Biochemist: The target is the bacterial small ribosomal subunit protein uS15: MALAKEIVESVTKEHQRGEKDTGSTEVQVALLTKKIEYLTEHLGRNKKDFGARRGLLKMVGQRRRLLRYLNNNDHAGYVGLVKKLGLKR

The starting design is a 91-residue minibinder: PIDLLEEVIEYAEDVLEEIADLIGLDSDDYEENEKFIKSFWKNDGKDYIKDLLEFKGLEEEYDPDELAEKYEEVFKEVAEKFLEKMAKKKQ

Computed backbone of the complex, before any changes:
Amino acid sequence: MALAKEIVESVTKEHQRGEKDTGSTEVQVALLTKKIEYLTEHLGRNKKDFGARRGLLKMVGQRRRLLRYLNNNDHAGYVGLVKKLGLKR
Amino acid sequence: PIDLLEEVIEYAEDVLEEIADLIGLDSDDYEENEKFIKSFWKNDGKDYIKDLLEFKGLEEEYDPDELAEKYEEVFKEVAEKFLEKMAKKKQ
Repeated sequence: MALAKEIVESVTKEHQRGEKDTGSTEVQVALLTKKIEYLTEHLGRNKKDFGARRGLLKMVGQRRRLLRYLNNNDHAGYVGLVKKLGLKR
Repeated sequence: PIDLLEEVIEYAEDVLEEIADLIGLDSDDYEENEKFIKSFWKNDGKDYIKDLLEFKGLEEEYDPDELAEKYEEVFKEVAEKFLEKMAKKKQ
């Protein structure tokens, strides 16, 4: 999806948010999303890799915590990020 | 506290739904799934509860470790219901 590519490029370079904590949260969510995609493809080929499955669970949980944190502290930023990354919530 | 419970339930449902979408919980290893779910809560649930308490300003009123242990049963019940639902969907 074109937005996902732009988000990846923007996020890897983004360093200048006025509220650094919020900007850092968005970067972490975007990076976790990319890692989750990679690990999900790996598990599609290696379903019995329980180490990778545990890693996937951990990253999904981490992203959920960060998204909740962002939503509680900057709801508008949360809505924008969810749309940019194509997340369901 | 009732507000915290509702947030824990919502969190558990969201995480489980996302995992099912990503890897397909048509799993042949019931015991391994249960072990991973318990390990997940012990490692991640404590951090979630701690973050939640700090956000609400309740970190002096509640011990995160005690609440995480208390809510572990809630997480497991949500997971059981979710796995039951997934088993029924396979026609």

How does it sit?

Structural biologist: Two binder helices lie across a largely helical, arginine-rich surface. Binder Ile19, Ile23, Phe36 and Phe40 cover a hydrophobic patch around target Leu56, Leu57 and Val60. Nearby, binder carboxylates pair with target Arg63, Arg64, Arg65 and Arg68. All structures and outcomes here are computational predictions, and none has been measured.

Biochemist: What happens with Asn43 to Asp and Phe55 to Glu, in the binder's second helix?

Structural biologist: The pair is predicted to be advantageous and becomes the current lead. Both old residues only graze the target. Asp43 now forms a salt bridge with target Arg54, while Glu55 pairs with Arg68 and hydrogen-bonds to Asn72. Matching the surface's positive charge probably helps, though the credit cannot be divided.

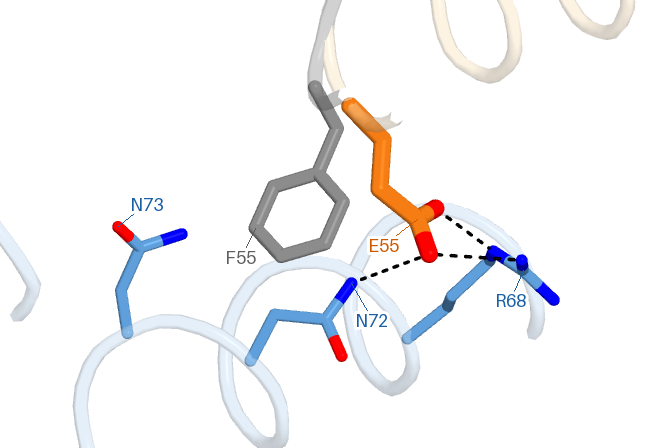
Binder Phe55 to Glu beside target Arg68, Asn72 and Asn73, with close-ups showing old side chains gray, new ones orange and target residues blue. Dashes in these pictures mark polar contacts in a single prediction; the discussion ignores those that don't recur across predictions.

Biochemist: And Tyr11 to Glu with Asp14 to Gln, in the first helix?

Structural biologist: This is predicted to destabilize the complex relative to the current lead. Glu11 turns a glancing contact into salt bridges with target Arg64 and Arg68. Neutral Gln14 still hydrogen-bonds to Arg64 but gives up the aspartate's salt bridges to Arg64 and Arg89, and binder Glu7 loses target Arg68. Adding an acid apparently need not compensate for removing one elsewhere.

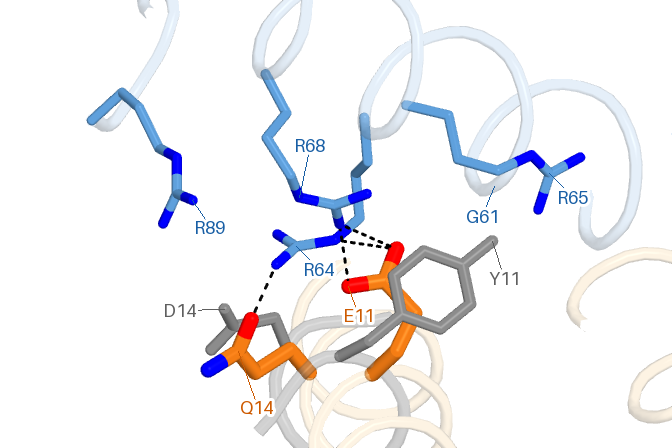
Tyr11 to Glu and Asp14 to Gln, with target Arg64, Arg68 and Arg89.

Biochemist: What about Glu7 to Leu and Leu22 to Ala, along the same helix?

Structural biologist: They are predicted to be very damaging, leaving no reliable pose. In the current lead, Glu7 pairs with target Arg68 and Leu22 rests against target Ile36. Losing the charge, the hydrophobic bulk or both could be responsible.

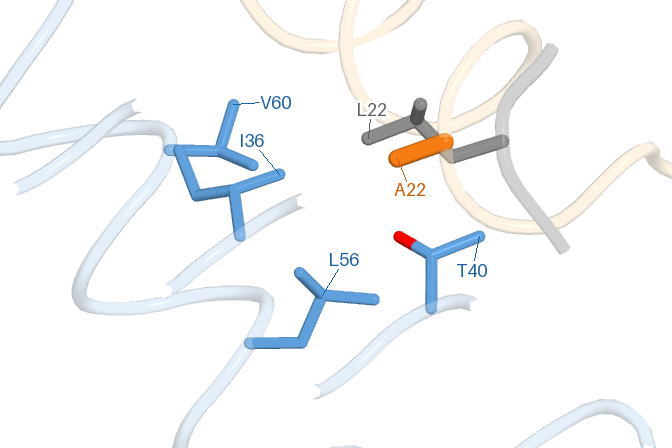
Leu22 to Ala, with target Ile36, Thr40, Leu56 and Val60.

Biochemist: Suppose we take Asp14 to Phe and Phe36 to Asn?

Structural biologist: The prediction is strongly harmful, and the binder cannot be placed with confidence. A phenyl ring cannot reproduce Asp14's salt bridges to target Arg64 and Arg89. In the second helix, asparagine offers less surface than Phe36 does to target Arg53 and Leu57.

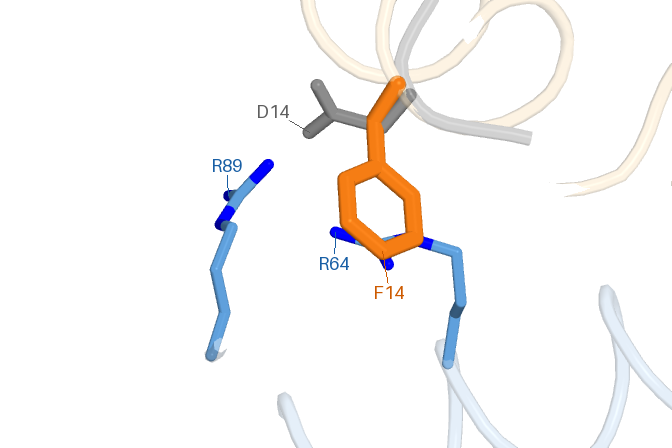
Asp14 to Phe near target Arg64 and Arg89, with the variant laid onto the earlier pose.

Biochemist: How do Val15 to His and Glu55 to Arg fare?

Structural biologist: They are predicted to destabilize the complex severely, with no dependable pose. Val15, in the first helix, sits at the edge of target Leu57 and Val60, where a larger polar ring may fit poorly. Arginine at 55 puts a positive charge where the glutamate paired with target Arg68.

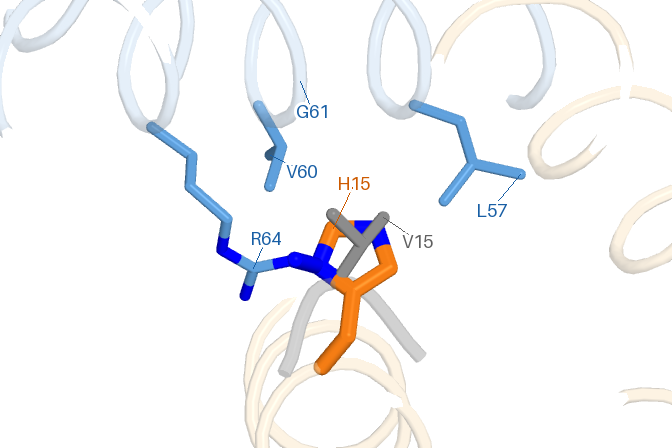
Val15 to His, with target Leu57, Val60, Gly61 and Arg64.

Biochemist: What of Glu18 to Trp with Phe36 to Met?

Structural biologist: That variant is also predicted to be highly damaging, and its placement is uncertain. Glu18, in the first helix, lies against target Val60 while pairing with Arg63 and Arg64. Tryptophan cannot supply that charge. Methionine keeps position 36 hydrophobic, but its own effect is hidden.

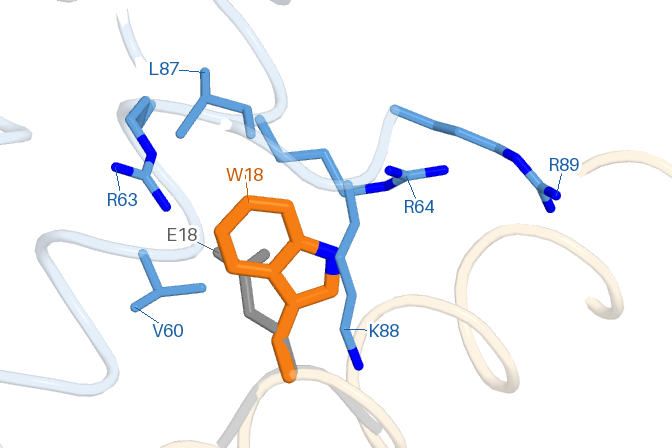
Glu18 to Trp, with target Val60, Arg63 and Arg64.

Biochemist: And the neighbors Phe36 to Lys and Ile37 to Tyr?

Structural biologist: Together they are predicted to be very harmful, and no convincing arrangement emerges. Lysine would bring positive charge toward target Arg53. Ile37 only brushes target Leu57, and a bulkier tyrosine might disturb the packing there.

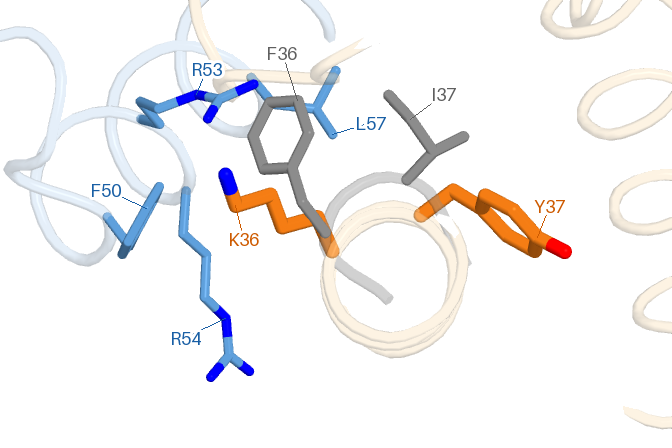
Phe36 to Lys and Ile37 to Tyr, laid onto the earlier pose beside target Phe50, Arg53, Arg54 and Leu57.

Biochemist: What comes of Tyr11 to Ala and Leu22 to Ile?

Structural biologist: Strong destabilization is predicted, again without a trustworthy pose. Tyr11 only skims target Gly61, Arg64 and Arg65, and isoleucine resembles the leucine that meets target Ile36. These contacts do not explain so large an effect.

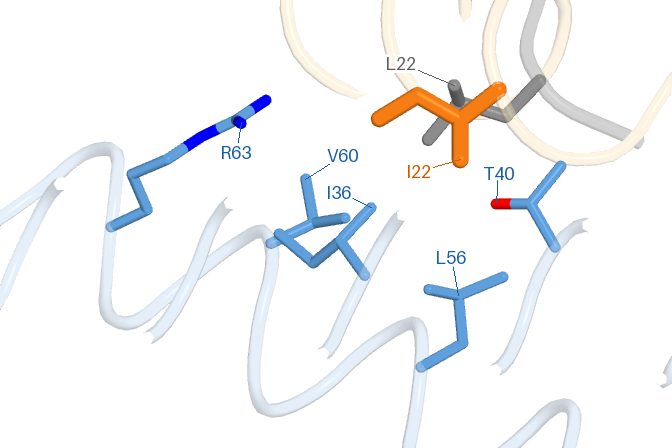
Leu22 to Ile, with target Ile36, Thr40, Leu56 and Val60.

Biochemist: How about Glu18 to Leu and Glu55 to Gly?

Structural biologist: These changes are predicted to be severely damaging, and the pose is unresolved. They remove the carboxylates facing target Arg63, Arg64 and Arg68. Leucine might still cover target Val60 but cannot pair with an arginine, and glycine may also loosen the binder's second helix.

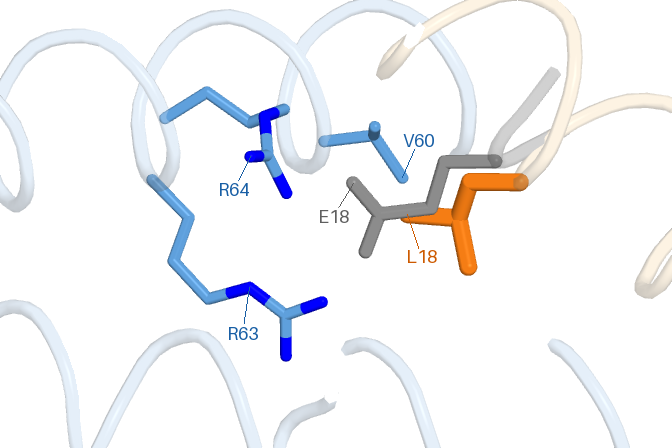
Glu18 to Leu, with target Val60, Arg63 and Arg64.

Biochemist: And Tyr11 to Phe with Glu55 to Gln?

Structural biologist: This variant is predicted to be tolerated but no better, so the current lead stays. Phe11 settles more closely against target Gly61 and Arg65. Gln55 loses the salt bridge to target Arg68 and only grazes Tyr69 and Asn72. The effects may offset each other, and the charge at 55 appears dispensable in this setting.

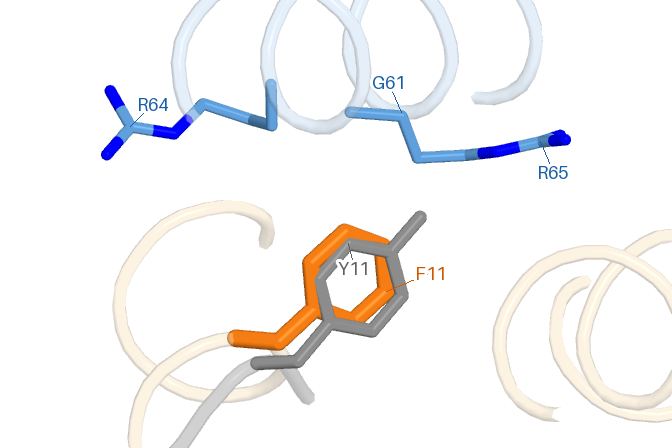
Tyr11 to Phe, with target Gly61, Arg64 and Arg65.

Biochemist: What do Glu18 to Tyr and Phe36 to Arg do?

Structural biologist: They are predicted to be harmful. The binder shifts, and Tyr18 meets target Ile36 and Val60, with a hydrogen bond to Arg63 replacing the glutamate's salt bridges. Arg36 finds no stable partner, perhaps repelled by target Arg53. Some contacts form elsewhere, but binder Ile19 leaves target Leu56 and Val60.

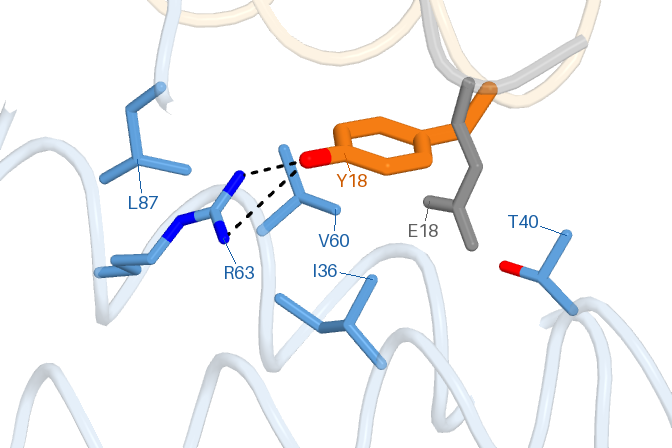
Glu18 to Tyr near target Ile36, Val60 and Arg63, with the old binder laid onto the new pose.

Biochemist: What about Asp47 to Ala and Tyr48 to Phe, in the second helix?

Structural biologist: The pair is predicted to stabilize the complex and becomes the current lead. Asp47 hardly engages target Arg65, whereas Ala47 packs against it. Phe48 keeps the tyrosine's contact with Arg65 and adds Arg68. Arginine has a hydrocarbon stem and a flat head, so nonpolar neighbors plausibly suit it too. The gain comes even though binder Asp43 loses its salt bridge to target Arg54.

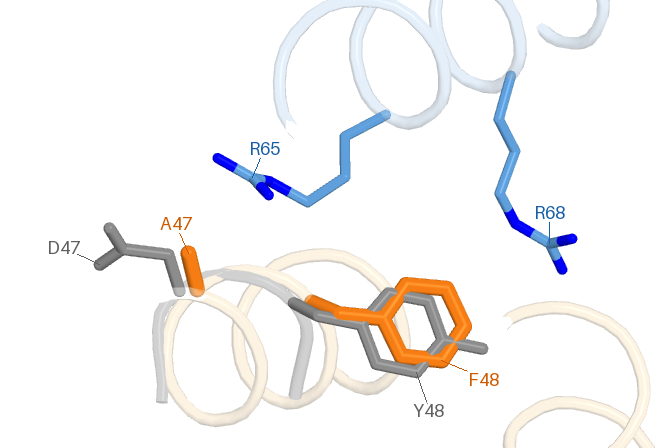
Tyr48 to Phe and Asp47 to Ala, with target Arg65 and Arg68.

Biochemist: And Phe36 to Glu with Ala47 to Trp?

Structural biologist: They are predicted to be harmless but bring no gain, and are not kept. Glu36 exchanges packing against target Arg54 and Leu57 for a salt bridge with Arg53, while Trp47 meets target Arg65 as alanine does. Binder Asp43 regains target Arg54, but binder Glu7 and Tyr11 lose contacts. Position 36 evidently need not be aromatic.

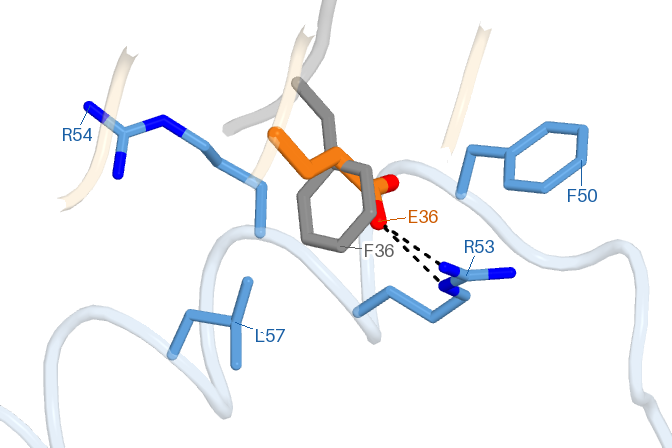
Phe36 to Glu, with target Phe50, Arg53, Arg54 and Leu57.

Biochemist: How do Ile19 to Val and Phe36 to Leu turn out?

Structural biologist: These are predicted to be helpful, and the variant becomes the current lead. Val19, in the first helix, keeps target Leu57 and Val60 but releases Leu56. Leu36 stays against target Arg53 and Arg54 and trades Leu57 for Phe50. Binder Asp29, in the loop, gains contacts with target Lys48, Phe50 and Arg53, although binder Glu17 loses target Arg89. The smaller side chains may together let the loop settle closer.

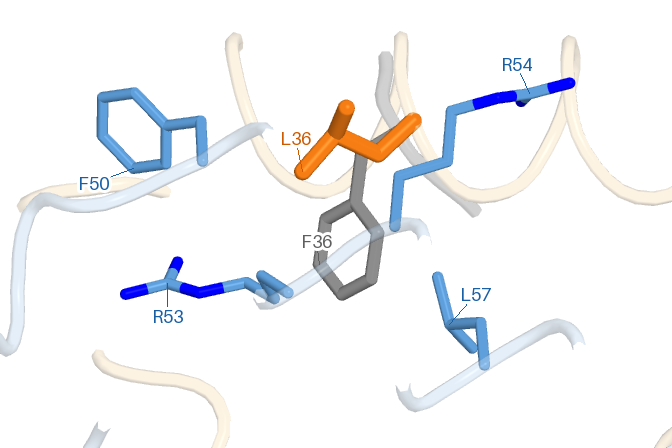
Phe36 to Leu, with target Phe50, Arg53, Arg54 and Leu57.

Biochemist: What happens with Val15 to Gln and Ile37 to Thr?

Structural biologist: The combination is predicted to be very damaging. Gln15 makes more contact than valine, touching target Val60 and hydrogen-bonding to the backbone of Leu57. However, Thr37 loses the isoleucine's packing on Leu57, and binder Leu36 parts from target Phe50. Polar groups seem a poor match for this hydrophobic patch.

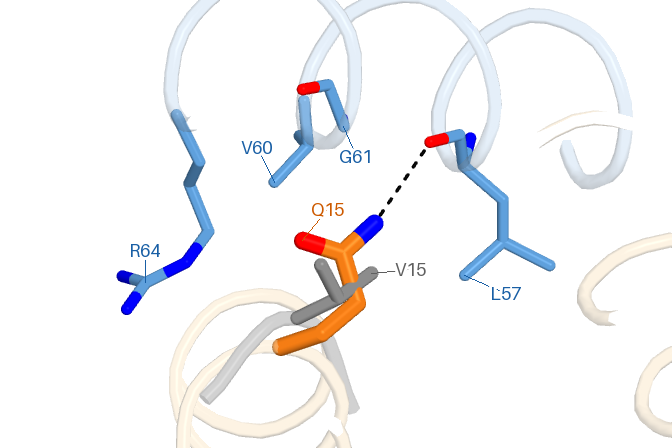
Val15 to Gln, with target Leu57, Val60, Gly61 and Arg64.

Biochemist: And Glu7 to Lys with Leu52 to Phe?

Structural biologist: This variant is predicted to destabilize the complex. Lys7 loses the salt bridge to target Arg68 and finds no lasting replacement. Position 52, in the second helix, only grazes Arg68 with either residue, so the charge reversal is the likelier cause.

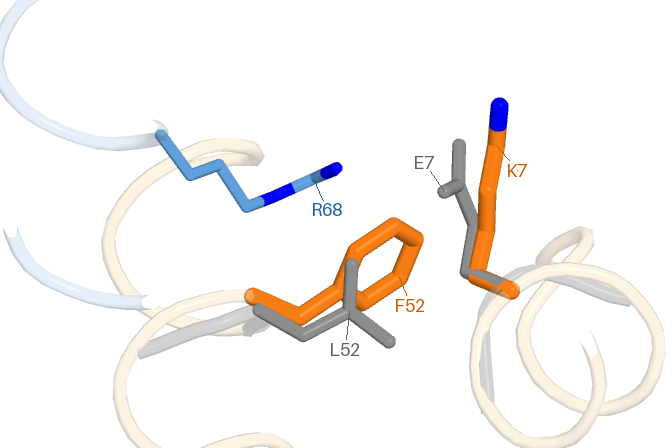
Glu7 to Lys and Leu52 to Phe, with target Arg68.

Biochemist: What about Phe48 to Ser and Glu55 to Arg?

Structural biologist: They are predicted to be strongly harmful. Ser48 hydrogen-bonds to target Arg65 but loses the ring's packing against Arg65 and Arg68. Arg55 gives up the bond to target Asn72 and presses against Arg68, where like charges replace a salt bridge. Both probably contribute.

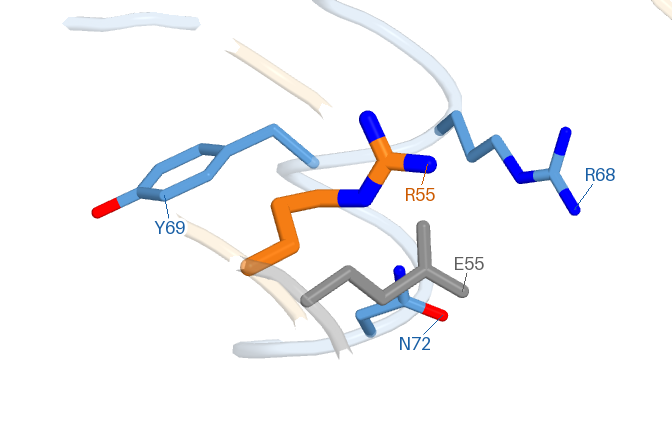
Glu55 to Arg, with target Arg68, Tyr69 and Asn72.

Biochemist: Which design comes out best overall?

Structural biologist: The one carrying Ile19 to Val, Phe36 to Leu, Asn43 to Asp, Asp47 to Ala, Tyr48 to Phe and Phe55 to Glu. It is predicted to be far more advantageous than the start, with a confidently modelled interface. Its sequence is: PIDLLEEVIEYAEDVLEEVADLIGLDSDDYEENEKLIKSFWKDDGKAFIKDLLEEKGLEEEYDPDELAEKYEEVFKEVAEKFLEKMAKKKQ

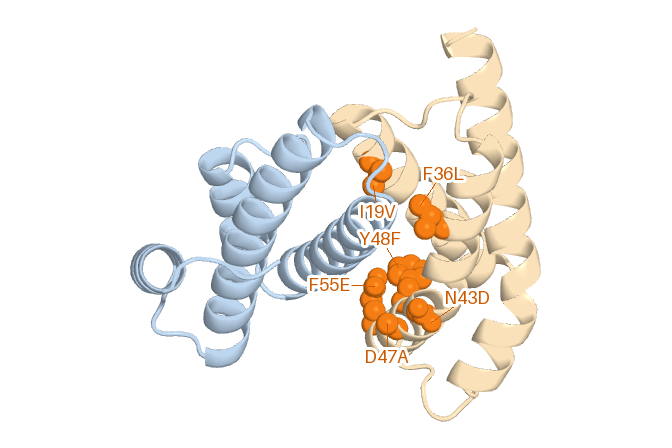
The final complex, with the target pale blue, the binder pale orange and side chains that differ from the start as orange spheres.

Biochemist: So what does this target want from a binder?

Structural biologist: The predictions favor hydrophobic packing ringed by acids, although paired changes leave individual contributions uncertain. Binder Val19, Ile23, Leu36, Ile37 and Phe40 cover the region around target Phe50, Leu56, Leu57 and Val60. Binder Tyr11, Ala47 and Phe48 lie against target Arg65.

The favored carboxylates are binder Asp14 and Glu18 for target Arg63, Arg64 and Arg89, Glu7 and Glu55 for Arg68, Asp29 and Asp43 for Lys48, Arg53 and Arg54, and Asp44 and Asp51 for Arg65.

The predictions argue against positive charge at binder positions 7, 36 and 55, losing the acids at 14 and 18, polar replacements at 15 and 37, and swapping the rings at 11 and 48 for small side chains.